# Antibody variants against a Chryseobacterium T9SS type A sorting domain-containing protein

Target sequence: MENKAYVNANRDGFIISNKNNSNQFEYSILSIDGKEITKGFTNYNKNIDLSKFRKGTYIFRFKNEKGVLESVKIARQ

Starting Fv, with heavy chain (HC) and light chain (LC) each numbered sequentially: VH: EVQLVQSGAEVKKPGASVKVSCKASGYTFTKYYMHWVRQAPGQGLEWIGGINPEDGETKYRQKFQGRVTMTADTSTSTVYMELSSLRSEDTAVYYCARTPFDEETNIYRLALGVWGQGTLVTVSS VL: DVQVTQSPSSLSASVGDRVTITCRSSQSLTAFFGIRRLSWYLHKPGKAPQLLIYEASNRASGVPDRFSGSGSGTDFTLTISSLQPEDFATYYCMQTGNGQWTFGQGTKVEIK

Modelled complex:
């Protein structure tokens, strides 16, 4: 997969990795019950800061470069 | 094959507690949120709450706050729902249900895609 | 809490009929990215519920093409294009907004 995204979590943030591009994408973050917490824009290979979030698991949704929605489970540790 | 197998029927008196189990198999237990839904006789479906088995994080429907506790045991791939201070209105079939995961688009869907067989809890004097 | 109300509460139909069920929400169910936070379920006595439609219009795996969902904002519709014998059941919509999930009261589809 040429544009496969990888989540590289650290203790208070994470990165969506993509070796082939660093393009901007739109995202939103949800709690496990689906409550929408925040939305914004970021880039592949750029740290996404979760330091202000309570510890726990969240759903990260983003629109990839093909315009397709992806979502992954992420952790604030 | 993905399966959710629940514990057997329970008969309880008002004021008691009940603990229903839901054993998961055929998938990575910690990857999916687990939810509980009930249906009282002659009534519709009612969501109770959900749990993330990975870290034990829970969210409960407000009307059940203070009476419901959900836990997960990753060593046995089992989720539990305990409901306390039982009343006759709590007589219902209780279901566990797992969220779907869309592997093609890698999207975590907020819906109830896989269901246990249900557990009848009867509360009577 | 966001409330959802189904219409009708029950209906009688024959095999082959087109059936339409509506679900109306007290608040818009449009989320970020335009995602619609509504799903539809089929439930028969003595069996577990079955997911039919998620995000208003997407069929779940294994669900036949005769089931379709539509709508946005507060108004949503489940359509069965040609009712089959196995489709006589109670249908529920469910909303997932604001961290409190709620079902509609159900629509019973009975044999005419």
């Amino acid at each position: 997969m040429e544009n496969k995204a990888y989540v590289n979590a650290n203790r208070d943030g994470f990165i969506i990795s993509n070796k082939n591009n660093s393009n901007q994408f739109e995202y939103s973050i949800l709690s496990i019950d689906g409550k929408e917490i925040t939305k914004g824009f970021t880039n592949y290979n750029k740290n996404i800061d979760l330091s202000k979030f309570r510890k726990g698991t969240y759903i990260f949704r983003f629109k990839n470069e093909k315009g397709v929605l992806e979502s992954v489970k992420i952790a604030r540790q | 094959e993905v399966q959710l197998v629940q514990s057997g029927a329970e008969v309880k008196k008002p004021g008691a507690s009940v603990k229903v189990s839901c054993k998961a198999s055929g998938y990575t237990f910690t990857k999916y949120y687990m939810h509980w839904v009930r249906q009282a006789p002659g009534q519709g479906l009612e969501w109770i709450g959900g749990i993330n088995p990975e870290d034990g994080e829970t969210k409960y429907r407000q009307k059940f706050q203070g009476r419901v506790t959900m836990t997960a045991d990753t060593s046995t791939s089992t989720v539990y729902m305990e409901l306390s201070s039982l009343r006759s209105e709590d007589t219902a079939v209780y279901y566990c249900a797992r969220t779907p995961f869309d592997e093609e688009t890698n999207i975590y869907r907020l819906a109830l895609g896989v269901w246990g067989q249900g557990t009848l809890v009867t509360v009577s004097s | 809490d966001v409330q959802v109300t189904q219409s009708p509460s029950s209906l009688s139909a024959s095999v082959g009929d087109r059936v339409t069920i509506t679900c109306r929400s007290s608040q818009s169910l449009t989320a970020f990215f335009g995602i619609r936070r509504l799903s539809w379920y089929l439930h028969k006595p003595g069996k577990a519920p079955q997911l039919l439609i998620y995000e208003a219009s997407n069929r779940a795996s294994g669900v036949p093409d005769r089931f379709s969902g539509s709508g946005s904002g507060t108004d949503f519709t489940l359509t069965i294009s040609s009712l089959q014998p196995e489709d006589f059941a109670t249908y529920y919509c469910m909303q997932t907004g604001n961290g409190q999930w709620t079902f509609g009261q159900g629509t019973k589809v009975e044999i005419k």

All structures and binding outcomes here are computed predictions, not measurements.

## Trial 1

Q: What happens when HC D55N, HC Y108D, LC I35D and LC R37L are made together?

A: Computed binding goes down, so the starting design remains the incumbent. Originally, LC Ile35 rests against target Arg61 and Leu69, LC Arg37 forms a salt bridge with target Glu36, and both HC positions make hydrogen bonds. The variant cannot be placed reliably, leaving its contacts and the responsible edit unknown.

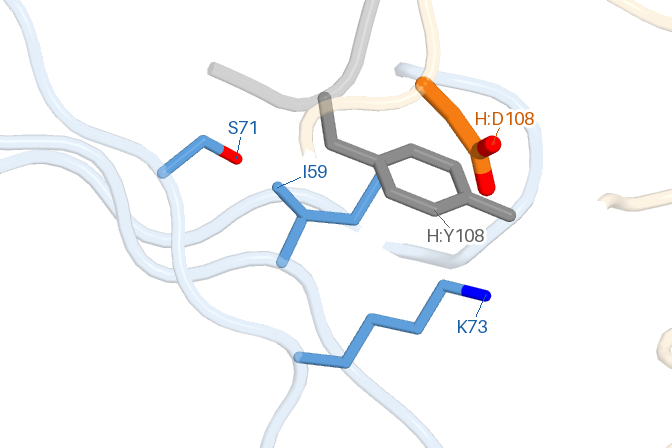
HC Y108D near target Ile59, Ser71 and Lys73, with the old side chain gray, the new one orange and target residues blue. These views use one predicted model apiece and draw its polar contacts as dashes; a bond that most other predictions lack is treated as absent in the text.

## Trial 2

Q: What does HC D55N do alone?

A: It is predicted to be harmless, and the incumbent stays. Asn keeps the hydrogen bond that Asp makes to target Thr57, suggesting that this contact needs no negative charge.

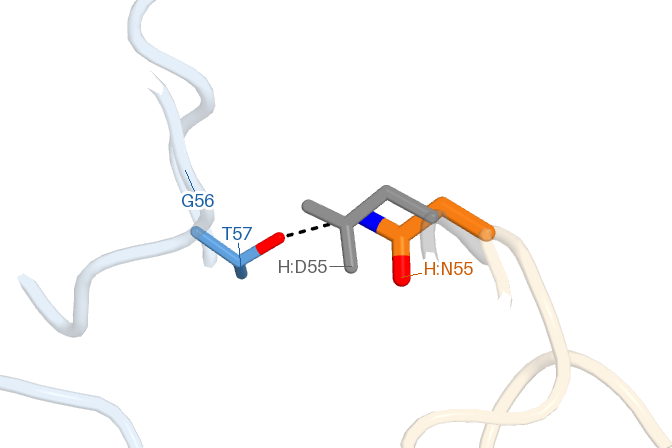
HC D55N beside target Gly56 and Thr57.

## Trial 3

Q: How does HC Y33F fare?

A: It brings a large predicted gain and becomes the incumbent. In CDR-H1, Tyr lies against target Ile32, Ile59 and Lys73. Phe keeps these neighbors and adds target Thr57. The rings differ only by a hydroxyl, so a plausible explanation is that this largely nonpolar patch fits the ring better without a polar group that has no hydrogen-bond partner on the target.

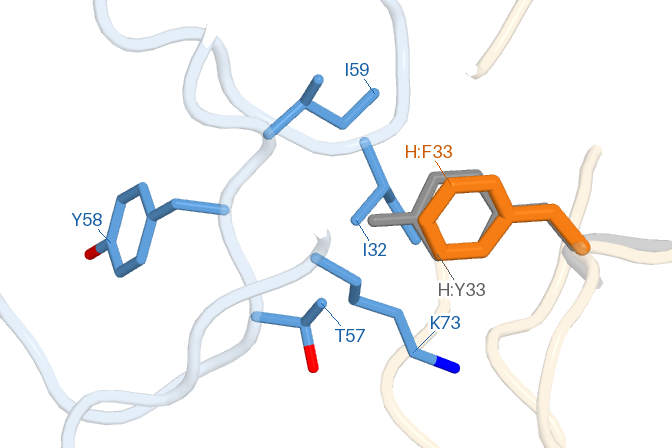
HC Y33F among target Ile32, Thr57, Ile59 and Lys73.

## Trial 4

Q: What follows from HC N106P with LC F32T, LC I35P and LC G99A?

A: The variant is predicted to bind far more weakly and is dropped. In the incumbent, LC Phe32 covers target Glu26, Tyr27, Ser28 and Lys39, and LC Ile35 meets target Arg61 and Leu69. The other two positions only graze the target. Losing a ring and constraining two loops with proline could both matter, but no dependable bound structure emerges to show this.

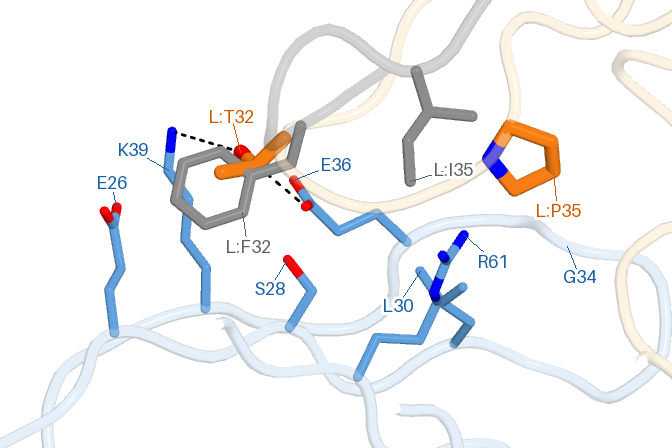
LC F32T and LC I35P near target Glu26, Ser28, Lys39 and Arg61.

## Trial 5

Q: What is the effect of HC L110F?

A: It is predicted to stabilize the complex and is carried forward. At this CDR-H3 position, Leu rests only on target Gly34, whereas Phe also reaches target Leu30, Asp33 and Ile59. The broader ring probably fills space that Leu leaves open, outweighing a lost contact between HC Tyr108 and target Val72.

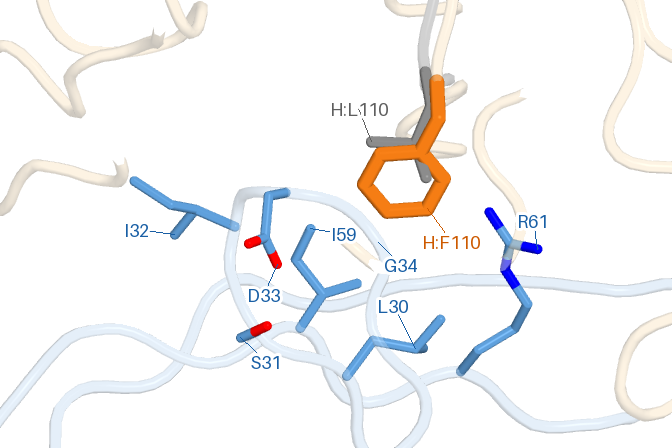
HC L110F among target Leu30, Asp33, Gly34 and Ile59.

## Trial 6

Q: How does the complex respond to HC D55Q, HC N106R, LC F33S and LC W101Y?

A: Computed binding falls sharply, and the incumbent stands. Before the edits, LC Phe33 spans target strand residues including Tyr27, Phe62 and Leu69. HC Asp55, HC Asn106 and LC Trp101 hydrogen-bond to target Thr57, Ser71 and Asp33, respectively. Ser is probably too small to replace the Phe ring, but the variant's placement is uncertain and no edit is isolated.

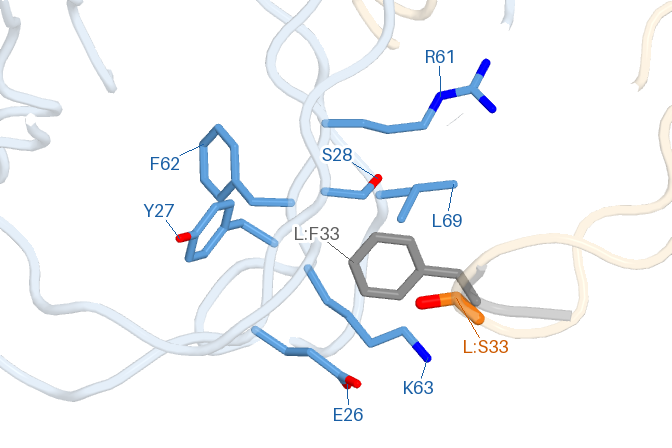
LC F33S near target Tyr27, Arg61, Phe62 and Leu69.

## Trial 7

Q: What does LC F33N change?

A: The edit is predicted to be harmful and is not kept. The CDR-L1 ring lies across target Glu26, Tyr27, Arg61, Phe62, Lys63 and Leu69, while Asn only brushes Glu26 and Lys63. Neighboring LC Phe32 also loses its backbone hydrogen bond to target Glu36. Long charged side chains have nonpolar stems, which may explain why this patch favors a ring over a small amide.

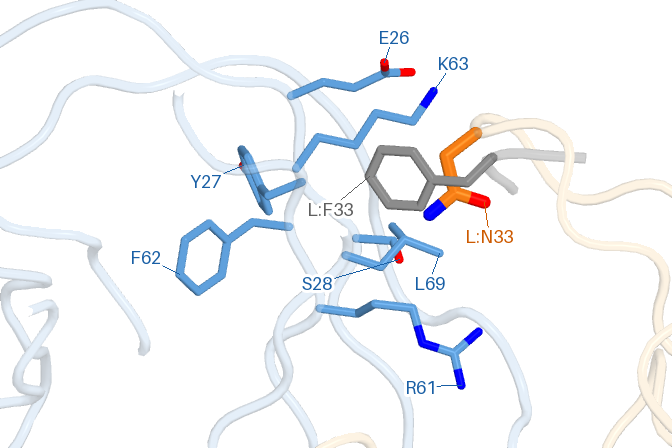
LC F33N facing target Glu26, Arg61, Lys63 and Leu69.

## Trial 8

Q: What comes of combining HC N52D, HC D55N, HC E57D and LC R37D?

A: This design is predicted to bind more tightly, and all four edits enter the incumbent. HC Asp52 keeps the hydrogen bond to target Thr57 and adds a salt bridge to target Lys73. HC Asn55 and HC Asp57 preserve their own bonds to that threonine.

LC Arg37 bonds to the backbone of target Gly34 but sits near the similarly charged target Arg61, whereas LC Asp37 makes no lasting contact. Better charge matching at either site may outweigh a few contacts lost elsewhere, though no single edit can be credited.

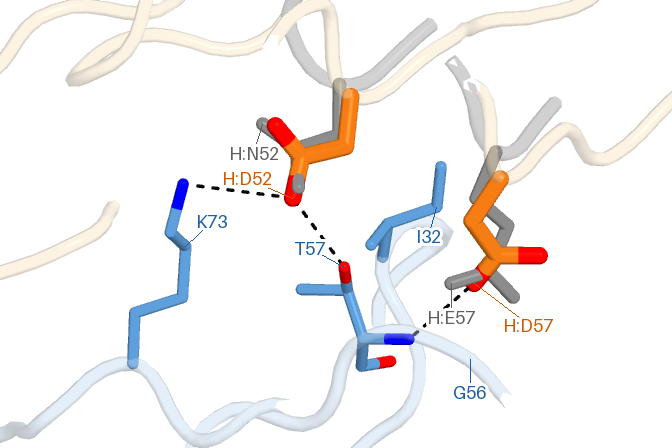
HC E57D and HC N52D near target Ile32, Gly56, Thr57 and Lys73.

## Trial 9

Q: What happens with the longer acid of HC D52E?

A: Computed binding is about level, so Asp stays. Glu retains the hydrogen bond to target Thr57 and the salt bridge to target Lys73, and reaches target Ile32. Meanwhile HC Phe33 and HC Asn55 lose contacts with that threonine, so the changes may cancel.

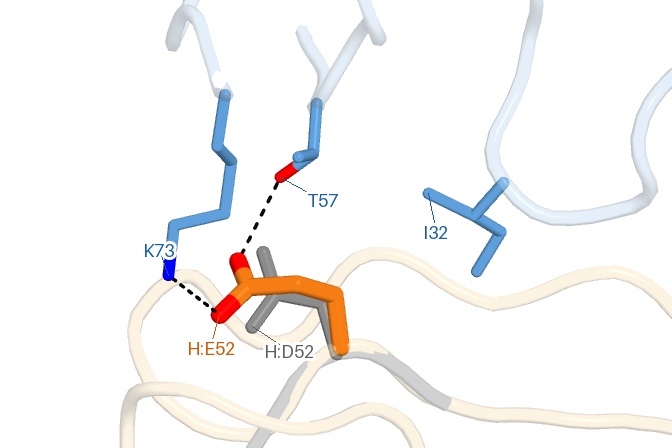
HC D52E beside target Ile32, Thr57 and Lys73.

## Trial 10

Q: How do HC D52N, HC I107L, HC F110Y and LC F33N fare together?

A: They produce a large predicted loss and are discarded. HC Asn52 gives up the salt bridge to target Lys73, and LC Asn33 trades most of the ring's packing for hydrogen bonds to target Glu26 and Lys63. HC Leu107 gains contact with target Leu69 and Glu70, and HC Tyr110 bonds to the backbone of target Ser31. LC F33N likely contributes to the loss, since it is unfavorable alone.

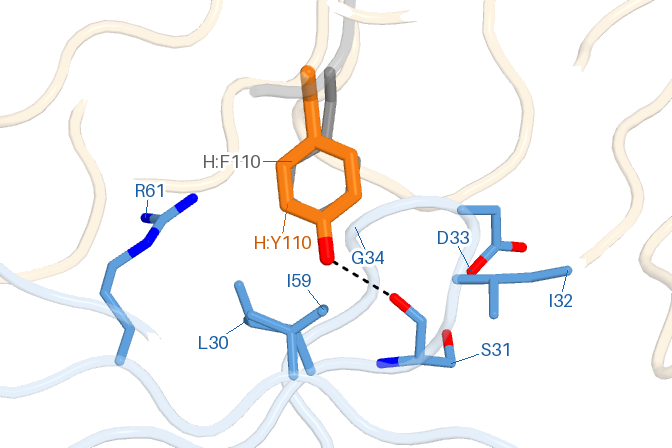
HC F110Y near target Leu30, Ser31, Ile32 and Gly34.

## Trial 11

Q: What results from HC D57P, HC Y108T, LC I35D and LC W101Y?

A: The set is predicted to destabilize the complex greatly, and the incumbent holds. HC Pro57 loses the hydrogen bond to the backbone of target Thr57, and HC Thr108 no longer reaches target Lys73. LC Asp35 abandons Ile's packing against target Arg61 and Leu69, while LC Tyr101 moves a hydrogen bond from the backbone of target Asp33 to that of Ile32. Several losses may add up here.

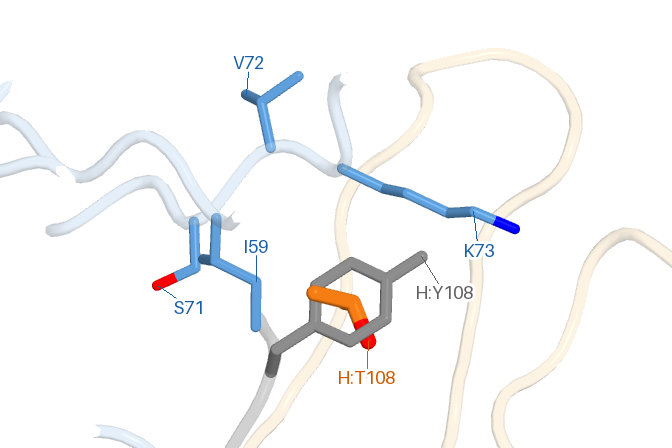
HC Y108T beside target Ile59, Ser71 and Lys73.

## Trial 12

Q: What does HC H35D do?

A: Predicted binding hardly moves, and His is retained. It only skims target Ile32, and Asp finds no consistent partner, so the position appears to contribute little directly.

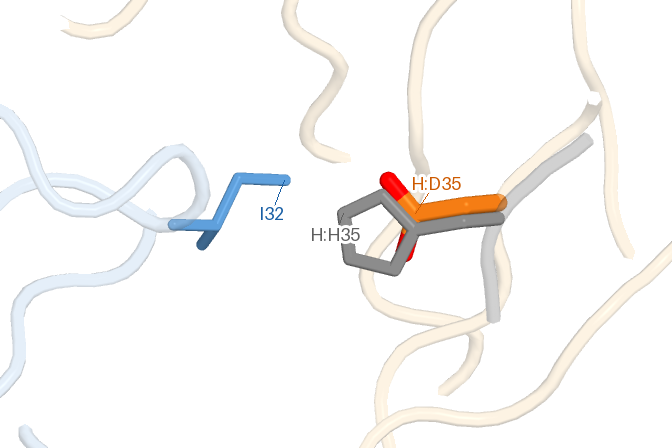
HC H35D near target Ile32.

## Trial 13

Q: How does HC D52A compare with the incumbent?

A: It is predicted to be harmless, though it is not adopted. Ala sits against target Ile32 and Thr57, giving up Asp's hydrogen bond to Thr57 and salt bridge to target Lys73. Those polar contacts seem to add little net benefit, perhaps because they barely repay the cost of stripping water from a charge. This cautions against crediting the salt bridge for trial 8.

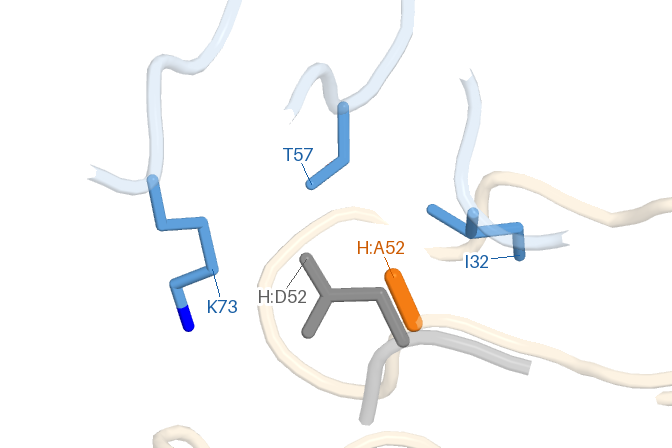
HC D52A among target Ile32, Thr57 and Lys73.

## Trial 14

Q: What happens when HC Y108F removes a hydroxyl?

A: Computed binding is essentially unchanged, and Tyr stays. Both rings lie against target Ile59 and Lys73, and the backbone hydrogen bond to target Ser71 persists. Unlike the hydroxyl of HC Tyr33, this one appears neither costly nor useful.

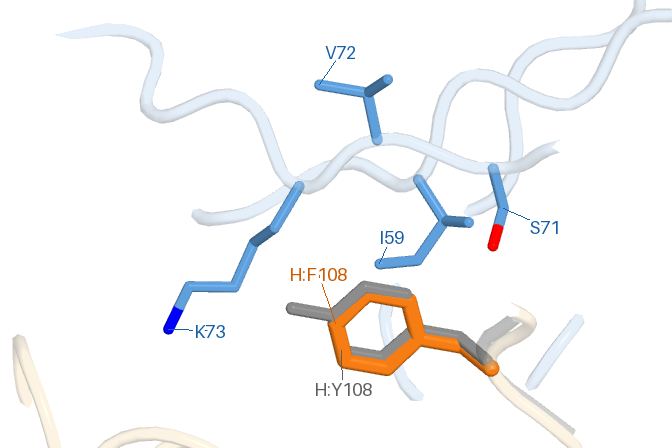
HC Y108F near target Ile59, Ser71 and Lys73.

## Trial 15

Q: What is the outcome of HC N55L?

A: Neither a clear gain nor a loss is predicted, so the incumbent keeps Asn. Leu exchanges the hydrogen bond to target Thr57 for contact with target Ala75, while HC Asp57 settles against the threonine. The new packing may compensate for the missing bond.

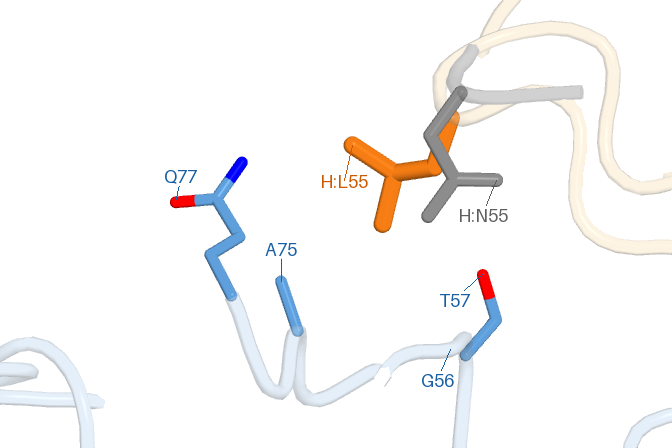
HC N55L beside target Thr57 and Ala75.

## Trial 16

Q: What happens when LC F32Y adds a hydroxyl?

A: The variant is predicted to bind about as well, and Phe remains. Tyr preserves the packing against target Glu26, Tyr27, Ser28 and Lys39 and adds a hydrogen bond to Glu26. That bond may merely replace one with water.

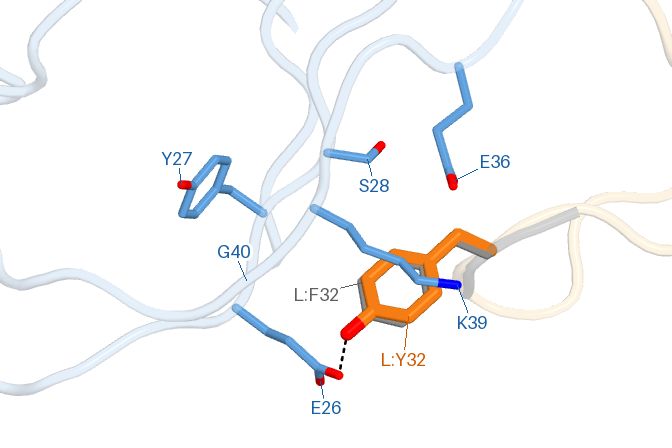
LC F32Y against target Glu26, Tyr27, Ser28 and Lys39.

## Trial 17

Q: What do HC D52Q, HC N106L, LC F33I and LC T96Y do in combination?

A: Computed binding drops steeply, and none is kept. HC Gln52 loses Asp's bonds to target Thr57 and Lys73, and LC Ile33 covers less than Phe, missing target Tyr27, Lys63 and Leu69. The antibody shifts, taking HC Phe33 off target Thr57 and Ile59. HC Leu106 now bonds through its backbone to target Lys73, and LC Tyr96 meets target Gly34. Disrupted packing at both Phe sites may explain the loss, but the edits cannot be separated.

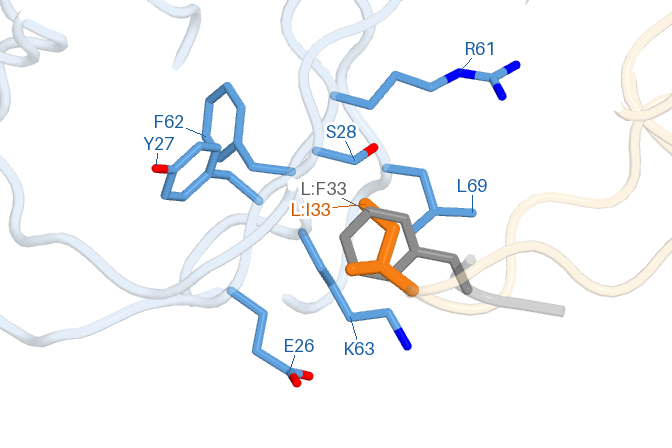
LC F33I near target Glu26, Arg61, Phe62 and Leu69.

## Trial 18

Q: How does HC T30W fare?

A: It is predicted to be neutral and is not carried forward. Thr and Trp both hydrogen-bond to target Lys73 through the backbone, which probably explains why the added bulk matters so little.

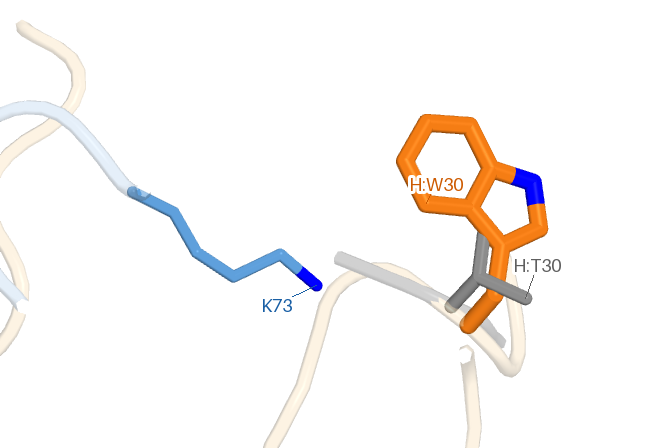
HC T30W beside target Lys73.

## What this target wants from a binder

The best design is the incumbent from trial 8, predicted to bind far more tightly than the start. It carries HC Y33F, N52D, D55N, E57D and L110F, together with LC R37D.

Its sequence: VH: EVQLVQSGAEVKKPGASVKVSCKASGYTFTKYFMHWVRQAPGQGLEWIGGIDPENGDTKYRQKFQGRVTMTADTSTSTVYMELSSLRSEDTAVYYCARTPFDEETNIYRFALGVWGQGTLVTVSS VL: DVQVTQSPSSLSASVGDRVTITCRSSQSLTAFFGIRDLSWYLHKPGKAPQLLIYEASNRASGVPDRFSGSGSGTDFTLTISSLQPEDFATYYCMQTGNGQWTFGQGTKVEIK

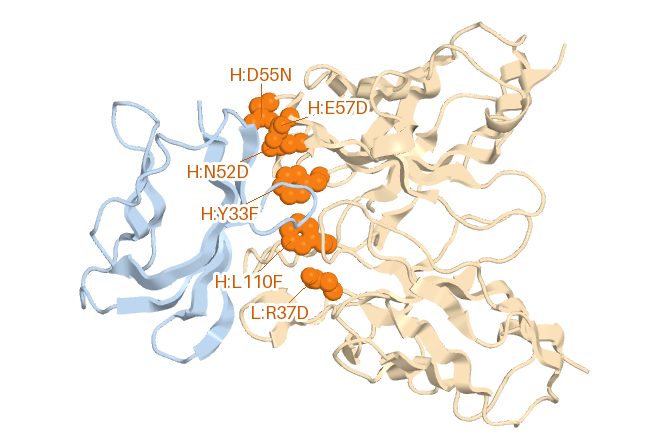
The whole final complex, with the target pale blue, the binder pale orange and side chains that differ from the start as orange spheres.

The predictions favor Phe at three positions. HC Phe33 covers target Ile32, Thr57, Ile59 and Lys73, where it is strongly preferred to Tyr. HC Phe110 spreads over target Leu30, Arg61 and the loop from Ile32 to Gly34, where it is preferred to Leu. LC Phe33 spans the target strands around Tyr27, Phe62 and Leu69, where it is preferred to Asn.

Either Phe or Tyr serves at HC 108 and LC 32. LC Ile35 and LC Trp101 supply further packing and seem worth keeping, though they are only ever edited alongside other positions. HC 30, 35, 52 and 55 tolerate the single edits tried. The favored design also has short polar side chains around target Thr57 and no positive charge at LC 37 near target Arg61, features supported only as a group.

The predictions argue against shrinking the central rings, adding a hydroxyl at HC 33, or relying on extra hydrogen bonds to replace broad aromatic packing.